Client: Which surface of the target does this nanobody cover? The target is the Coenzyme Q-binding protein COQ10 START domain-containing protein.

Target sequence: MNLFVLRLRIFIMTKVGSRVFIDAPVERVFSRITQHDICNDWLEFVSSARYTTKEKTGVGASAHHWGQVMGRKMEWDGRVIEWAENDCIVWQAISGTPQAMRMKAVNRVENEGNGTRYSLEVEYMPPYSILGRIMDLVMIKRNIRKMVQHSTQNLKRILEQS

Starting nanobody: QVQLQESGGGLVQPGGSLRLSCTASESTDNIDVWGWYRQISGKERELVARIPNHFDITDYSDSVKGRFTITRDNTKNTVYLQMNSLKRGDTAVYYCNAIVDDGDDTKNIWGQGTQVTVSS

Predicted structure:
Amino acid sequence: MNLFVLRLRIFIMTKVGSRVFIDAPVERVFSRITQHDICNDWLEFVSSARYTTKEKTGVGASAHHWGQVMGRKMEWDGRVIEWAENDCIVWQAISGTPQAMRMKAVNRVENEGNGTRYSLEVEYMPPYSILGRIMDLVMIKRNIRKMVQHSTQNLKRILEQS
Amino acid sequence: QVQLQESGGGLVQPGGSLRLSCTASESTDNIDVWGWYRQISGKERELVARIPNHFDITDYSDSVKGRFTITRDNTKNTVYLQMNSLKRGDTAVYYCNAIVDDGDDTKNIWGQGTQVTVSS
């Protein structure tokens, strides 16, 4: 019996990410992603979003979201828990199914040559209590990965067309 | 690409035990699920056991529940199958499987198989 194996039986957050190069300055990319009330133009998870706080930037800015994952409609509130200008914005779900999965979206921008390396990473707790099968974990992860990849590609397209 | 190498097969009497090992050629960070399958002569390959790489849940076929145990050691890039109370019906080629997520797609990776023979 391995005591370390027994002590390491903890829940690990699943992380799914995508990174793209965007031929635009960091400031333009960051400015676009901070416009959260129109994030549905590129963020595939979201059909519509509306700020619920007076503050629209910085830690504590919050929004209500309507969205869809794997054909299932959902609503949730999210809150900014990290904000570093021209560097990083982290949104955390605080209600609904995304909160029950402890979902968090990490946006990062970095200078790369004359453009920007944009990264979107989604972290979540797999919904063990809902799943009857290990293979459902694979299907959920695959779907979320595709949505993250599409989202980063959409943002690239929007910023490079203008 | 990840490659899988099984070991630990062999000849054993009914009621005996064997431990199979399967080692990945690279870091296991991109493995989502480990599996053990078997092919009994004249039949299709069937699931024996599964374990996610990052969660403490397991899945077993009914024919092996209570007798077989799947475990993993991520520090060694290795999954194990402890087979106890072996029966003649457990005679098969045992295959290691990994579901690998390389960031763009998911793939099933298979080992070459190891023979387990239960006979007196």

Consultant: It starts on a target helix that offers hydrophobic Ile134, Met135 and Val138, then positively charged Lys141 and Arg145, and it also reaches nearby loops. Numbering is sequential along each chain, with no antibody scheme. Every structure and binding verdict here comes from computation rather than experiment.

Client: What do p.Asp59Leu in CDR2 and p.Thr106Glu in CDR3 do in round one?

Consultant: They are predicted to be strongly deleterious, so the starting nanobody remains the working design. Binder Asp59 rests against target Ile134, while binder Thr106 only grazes target Arg142. The variant has no reliable placement, so its contacts cannot explain the loss.

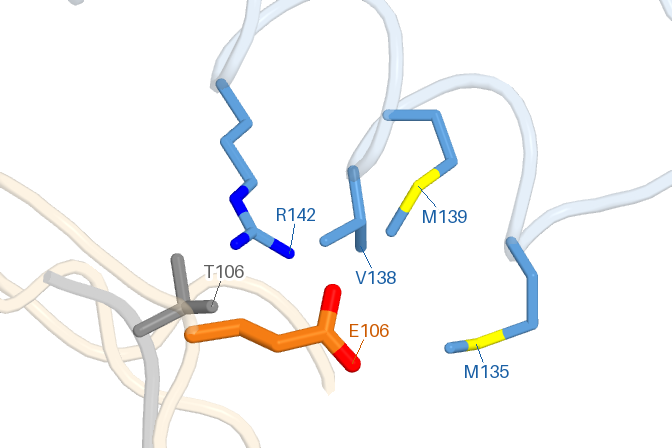
Binder p.Thr106Glu is shown with the old side chain gray, the new one orange, and target residues including Val138 and Arg142 blue. In every panel, a dashed line is a polar contact in that particular model; only those that persist from model to model count as bonds in the text.

Client: And round two, with p.Pro52Ala and p.Phe55Ile in CDR2?

Consultant: That pair is predicted to be neutral and is not kept. Both smaller side chains lose target Leu137, and binder position 55 also loses target Pro126. Contacts with target Ile134 and Tyr128 survive, which may be enough in this pose.

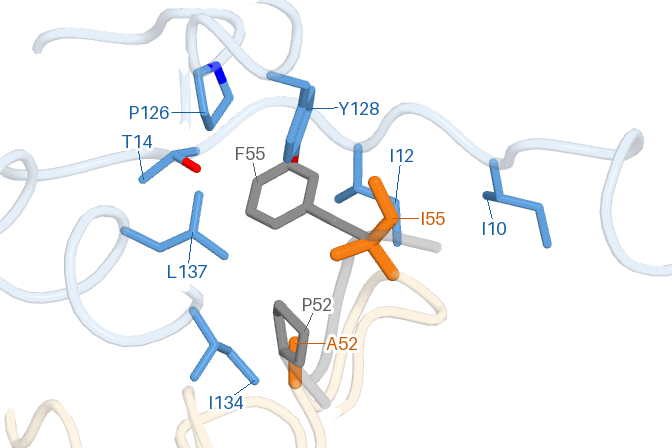
Binder p.Pro52Ala and p.Phe55Ile appear with target Pro126, Tyr128, Ile134 and Leu137.

Client: How about p.Asp101Glu and p.Thr106Phe, both in CDR3, in round three?

Consultant: The variant is predicted to bind far worse and is dropped. Binder Asp101 forms salt bridges with target Lys141 and Arg145. A longer acid might fit there poorly, or phenylalanine might crowd target Arg142, but without a dependable pose these are guesses.

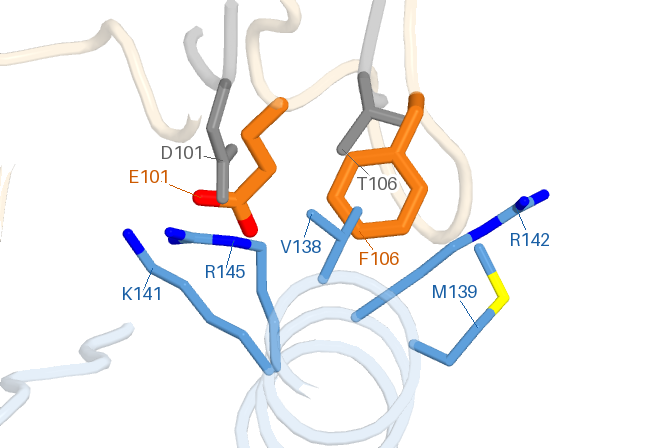
Binder p.Asp101Glu and p.Thr106Phe are drawn with target Lys141, Arg142 and Arg145.

Client: Round four brings p.Asp56Gly and p.Ile57Val to CDR2. What happens?

Consultant: It gives a much poorer predicted binder, and the working design stands. Binder Asp56 and Ile57 lie against target Arg9 and Ile134, respectively. Trimming both could remove packing and loosen the loop, though the variant cannot be placed with confidence.

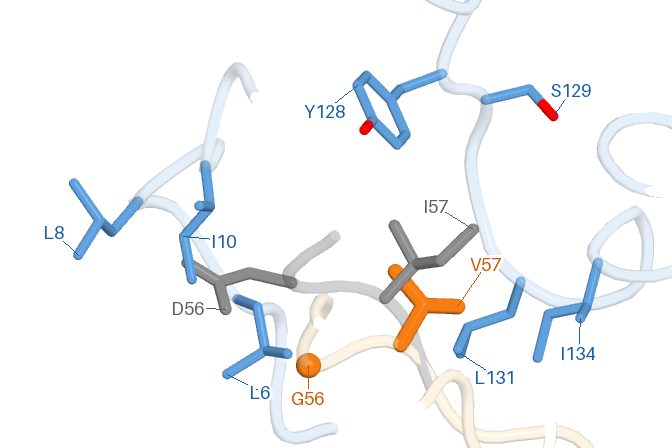
Binder p.Asp56Gly and p.Ile57Val appear with target Tyr128, Leu131 and Ile134.

Client: What comes of round five, p.Phe55Glu in CDR2 with p.Asp104Tyr in CDR3?

Consultant: This is predicted to bind far better and becomes the working design. Binder Asp104 hardly reaches target Gln149, whereas Tyr104 lies across target strand residues Gly17, Ser18, Arg19 and Glu121, hydrogen bonding to the last. Binder Glu55 keeps target Tyr128 and trades Pro126 and Leu137 for a salt bridge with target Arg9.

The pose shifts too: binder Gly103 gains a backbone-to-backbone hydrogen bond with target Gly17, and binder Ile99 leaves target Val138. A broad ring with a polar tip plausibly suits these strands, but this round does not separate the substitutions.

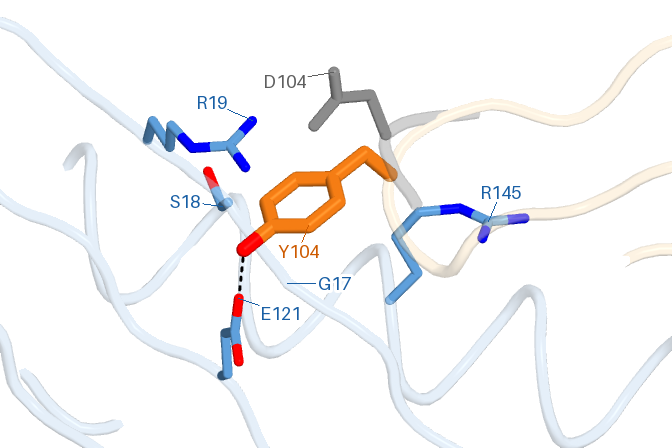
Binder p.Asp104Tyr is shown with target Gly17, Ser18, Arg19 and Glu121.

Client: And round six, p.Glu55Phe in CDR2 with p.Thr106Asp in CDR3?

Consultant: The pair is predicted to be beneficial, and both are carried forward. The restored binder Phe55 exchanges target Arg9 and Tyr128 for Leu131 and Leu137, and binder Ile57 also reaches target Leu131. Binder Thr106, by now hydrogen bonded to target Arg145, gives way to an aspartate that forms salt bridges with target Arg142 and Arg145. Hydrophobic packing and charge pairing may both contribute.

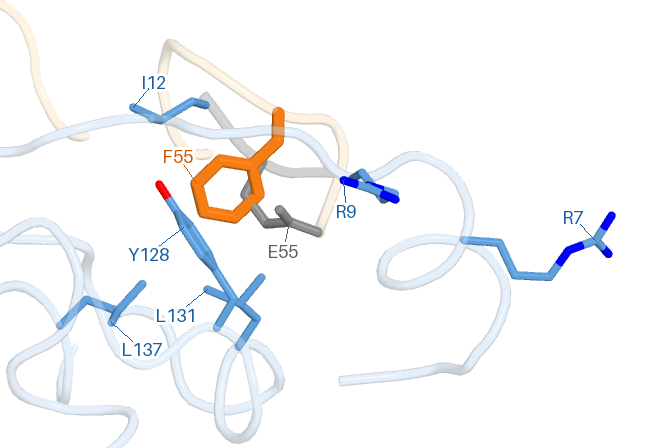
Binder p.Glu55Phe appears with target Arg9, Tyr128, Leu131 and Leu137.

Client: Round seven combines p.Ile57Pro in CDR2 and p.Gly103Asp in CDR3. How does it fare?

Consultant: It is predicted to be strongly deleterious and is set aside. No trustworthy pose emerges. Proline could distort the binder loop beside target Leu131 and Ile134, while a side chain at binder position 103 could obstruct backbone pairing with target Gly17.

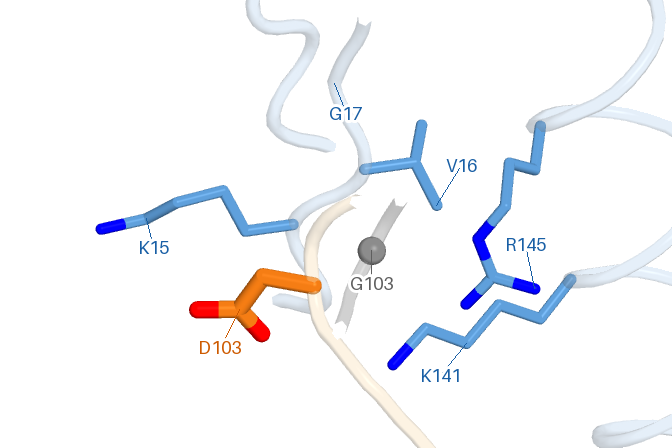
Binder p.Gly103Asp is drawn with target Lys15, Val16 and Gly17.

Client: What about p.Ile57Phe in CDR2 and p.Ile99Pro in CDR3, in round eight?

Consultant: They make a far poorer predicted binder, so neither stays. Binder Phe57 keeps target Leu131 and Ile134, but Pro99 loses the isoleucine's hold on target Met135. That loss, or proline's constrained backbone, may outweigh a new backbone hydrogen bond from binder Asp101 to target Lys141, though the bulkier Phe57 could share the blame.

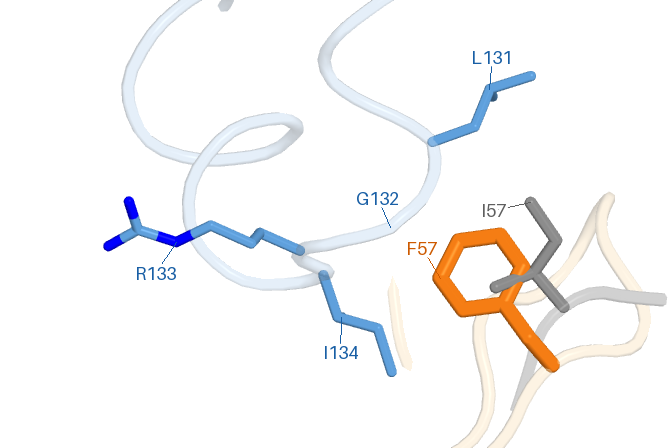
Binder p.Ile57Phe appears with target Leu131, Gly132, Arg133 and Ile134.

Client: How does round nine go, with p.Ile57Tyr in CDR2 and p.Tyr104Trp in CDR3?

Consultant: The variant is predicted to bind worse and is not adopted. Binder Trp104 still covers target Gly17, Ser18 and Arg19 but loses Glu121, hydrogen bond included. Binder Tyr57 retains target Ile134 and loses Leu131. Extra ring area apparently does not make up for those contacts.

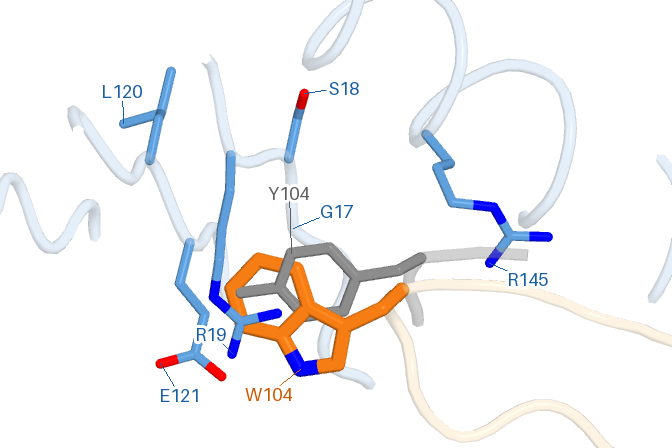
Binder p.Tyr104Trp is shown with target Gly17, Ser18, Arg19 and Glu121.

Client: Round ten has p.Ile57Leu in CDR2 and p.Asp106Glu in CDR3. What is the result?

Consultant: It is a better predicted binder and becomes the working design. Binder Leu57 keeps target Ile134 without Leu131, and binder Glu106 keeps the salt bridge to target Arg142 without Arg145. Those local losses do not explain the gain. It may arise elsewhere, as binder Asp59 regains target Ile134 and binder Asp101 adds a backbone hydrogen bond to target Lys141.

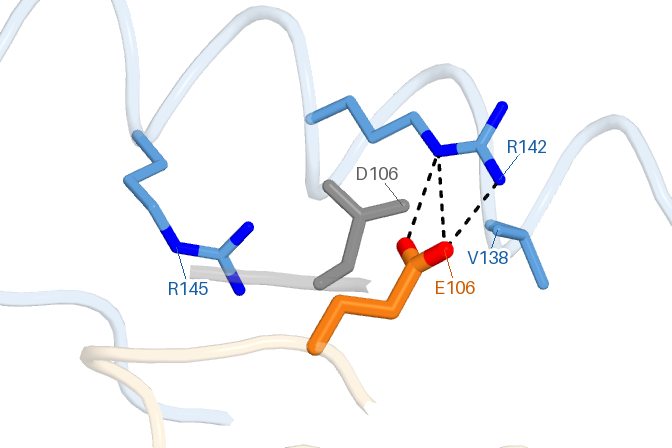
Binder p.Asp106Glu appears with target Val138, Arg142 and Arg145.

Client: And the CDR3 neighbors p.Gly103Ile and p.Tyr104Asn in round eleven?

Consultant: Together they are predicted to be highly deleterious and are discarded. Binder Gly103 hydrogen bonds through its backbone to target Gly17 and Arg145, while binder Tyr104 covers the strands. Adding bulk at one and removing the ring at the other probably disrupts that patch, although the variant's pose is uncertain.

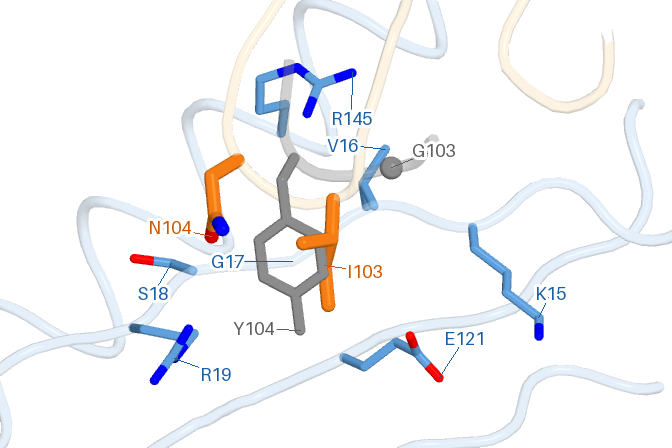
Binder p.Gly103Ile and p.Tyr104Asn are drawn with target Gly17, Arg19, Glu121 and Arg145.

Client: What do p.Leu57Arg in CDR2 and p.Tyr104Ser in CDR3 do in round twelve?

Consultant: They yield a poorer predicted binder, leaving the working design unchanged. Binder Arg57 keeps target Ile134 and adds hydrogen bonds to the backbone of target Leu131 and Gly132. Binder Ser104 makes a backbone hydrogen bond to target Arg145 but gives up the strand contacts, which seems the likelier cost.

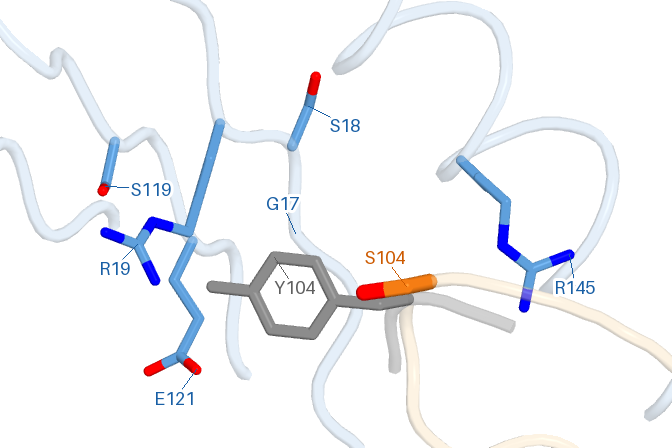
Binder p.Tyr104Ser appears with target Gly17, Arg19, Glu121 and Arg145.

Client: Round thirteen pairs p.Asp101Glu with p.Gly103Asp in CDR3. How does that compare?

Consultant: It is predicted to bind much worse and is dropped. Binder Glu101 still bridges target Lys141 and Arg145, and binder Asp103 gains a salt bridge with target Arg19. However, both positions lose their backbone hydrogen bonds, and binder Ile99 leaves target Met135. Backbone fit may matter more here than added charge pairing.

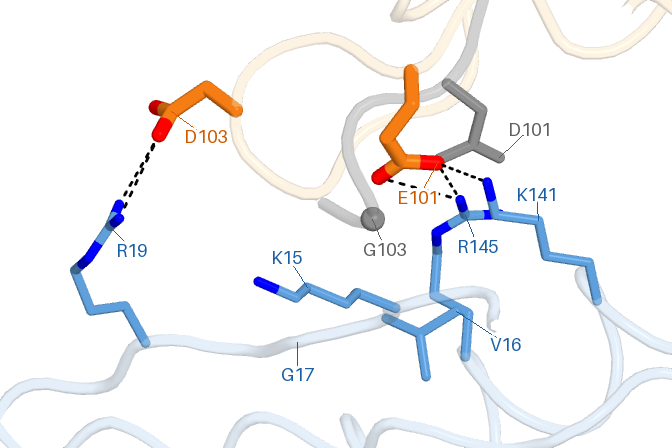
Binder p.Asp101Glu and p.Gly103Asp are shown with target Gly17, Arg19, Lys141 and Arg145.

Client: What of round fourteen, p.Val33His in CDR1 with p.Phe55Tyr in CDR2?

Consultant: The predicted effect is strongly deleterious, so neither is kept. Binder His33 touches target Ile134 as valine does. Binder Phe55 now sits against target Phe11 and Tyr128, whereas Tyr55 meets target Arg9, Tyr128 and Leu137. Binder Leu57 gains contacts, but binder Arg50 loses target Ile134, binder Ile99 loses target Met135, and binder Asp101 loses its backbone hydrogen bond. The larger, more polar pair may unseat the nanobody along the helix.

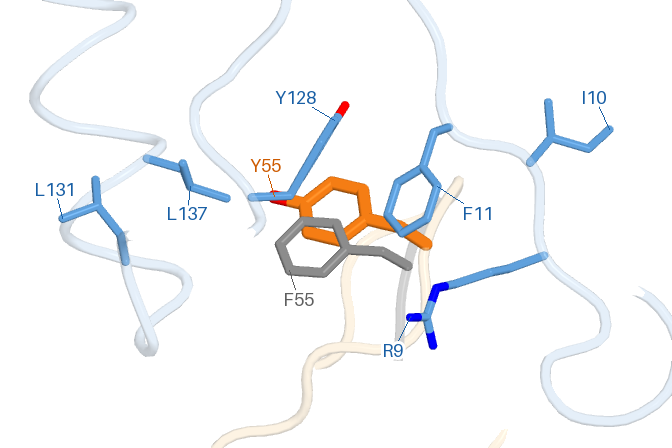
Binder p.Phe55Tyr appears with target Arg9, Phe11, Tyr128 and Leu137.

Client: And p.Phe55Ile in CDR2 with p.Tyr104Glu in CDR3, in round fifteen?

Consultant: That variant is a far poorer predicted binder and is set aside. Binder Ile55 keeps only target Tyr128, and binder Glu104 only target Gly17. Since Ile55 is part of the neutral pair in round two, albeit in an earlier pose, suspicion falls on replacing the tyrosine ring with an acid near target Glu121.

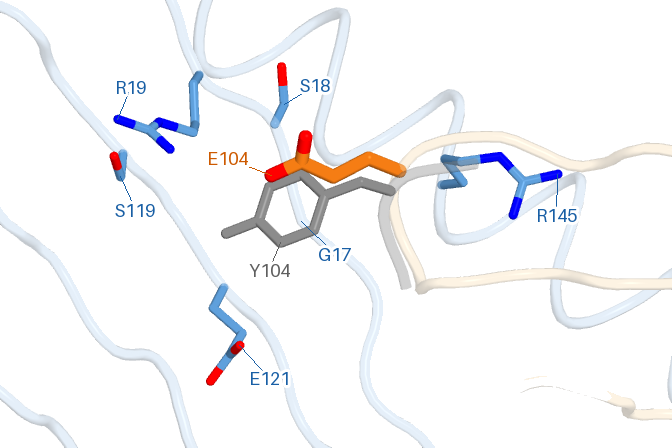
Binder p.Tyr104Glu is drawn with target Gly17, Ser18, Arg19 and Glu121.

Client: Round sixteen has p.Asp32Thr in CDR1 and p.Glu106Gln in CDR3. What happens?

Consultant: The pair is predicted to be deleterious, and the working design stands. Binder Thr32 loses the salt bridge to target Lys141 and merely brushes target Leu137 and Val138. Binder Gln106 holds target Arg142 by a hydrogen bond instead of a salt bridge. Removing both negative charges likely weakens the match to this basic patch.

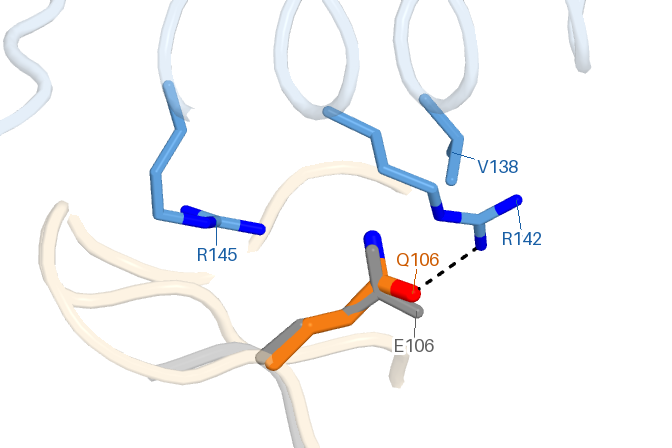
Binder p.Glu106Gln appears with target Val138, Arg142 and Arg145.

Client: Which design is best overall?

Consultant: The one from round ten, which is predicted to bind far better than the start and has a confidently modelled interface. Its net substitutions are p.Ile57Leu, p.Asp104Tyr and p.Thr106Glu. The last also belongs to round one's losing pair, so a paired result need not condemn both members.

Final sequence: QVQLQESGGGLVQPGGSLRLSCTASESTDNIDVWGWYRQISGKERELVARIPNHFDLTDYSDSVKGRFTITRDNTKNTVYLQMNSLKRGDTAVYYCNAIVDDGYDEKNIWGQGTQVTVSS

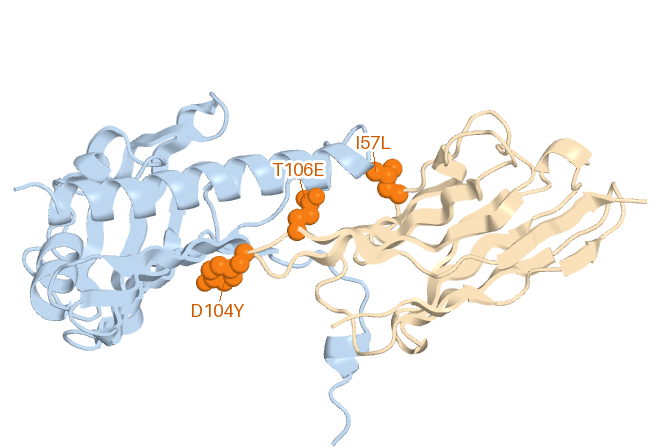
The whole final complex shows the target pale blue and the binder pale orange, with p.Ile57Leu, p.Asp104Tyr and p.Thr106Glu as orange spheres.

Client: So what does this target want from a binder?

Consultant: On the target's strands, the predictions favor binder Tyr104, whose ring packs broadly while the residue hydrogen bonds to target Glu121, beside a Gly103 that pairs with the backbone of target Gly17. On the helix, they favor binder acids Asp32, Asp101 and Glu106 facing target Lys141, Arg142 and Arg145, and aliphatic binder Val33, Leu57 and Ile99 over target Ile134 and Met135, supported by binder Arg50, Pro52 and Asp59. Binder Phe55 suits the target's loops, though that position seems more tolerant.

They disfavor replacing binder Tyr104, adding a side chain at 103, lengthening Asp101, neutralizing the acids, putting proline at 57 or 99, or placing rings at 33 or 57. Each of those warnings is an inference from paired substitutions.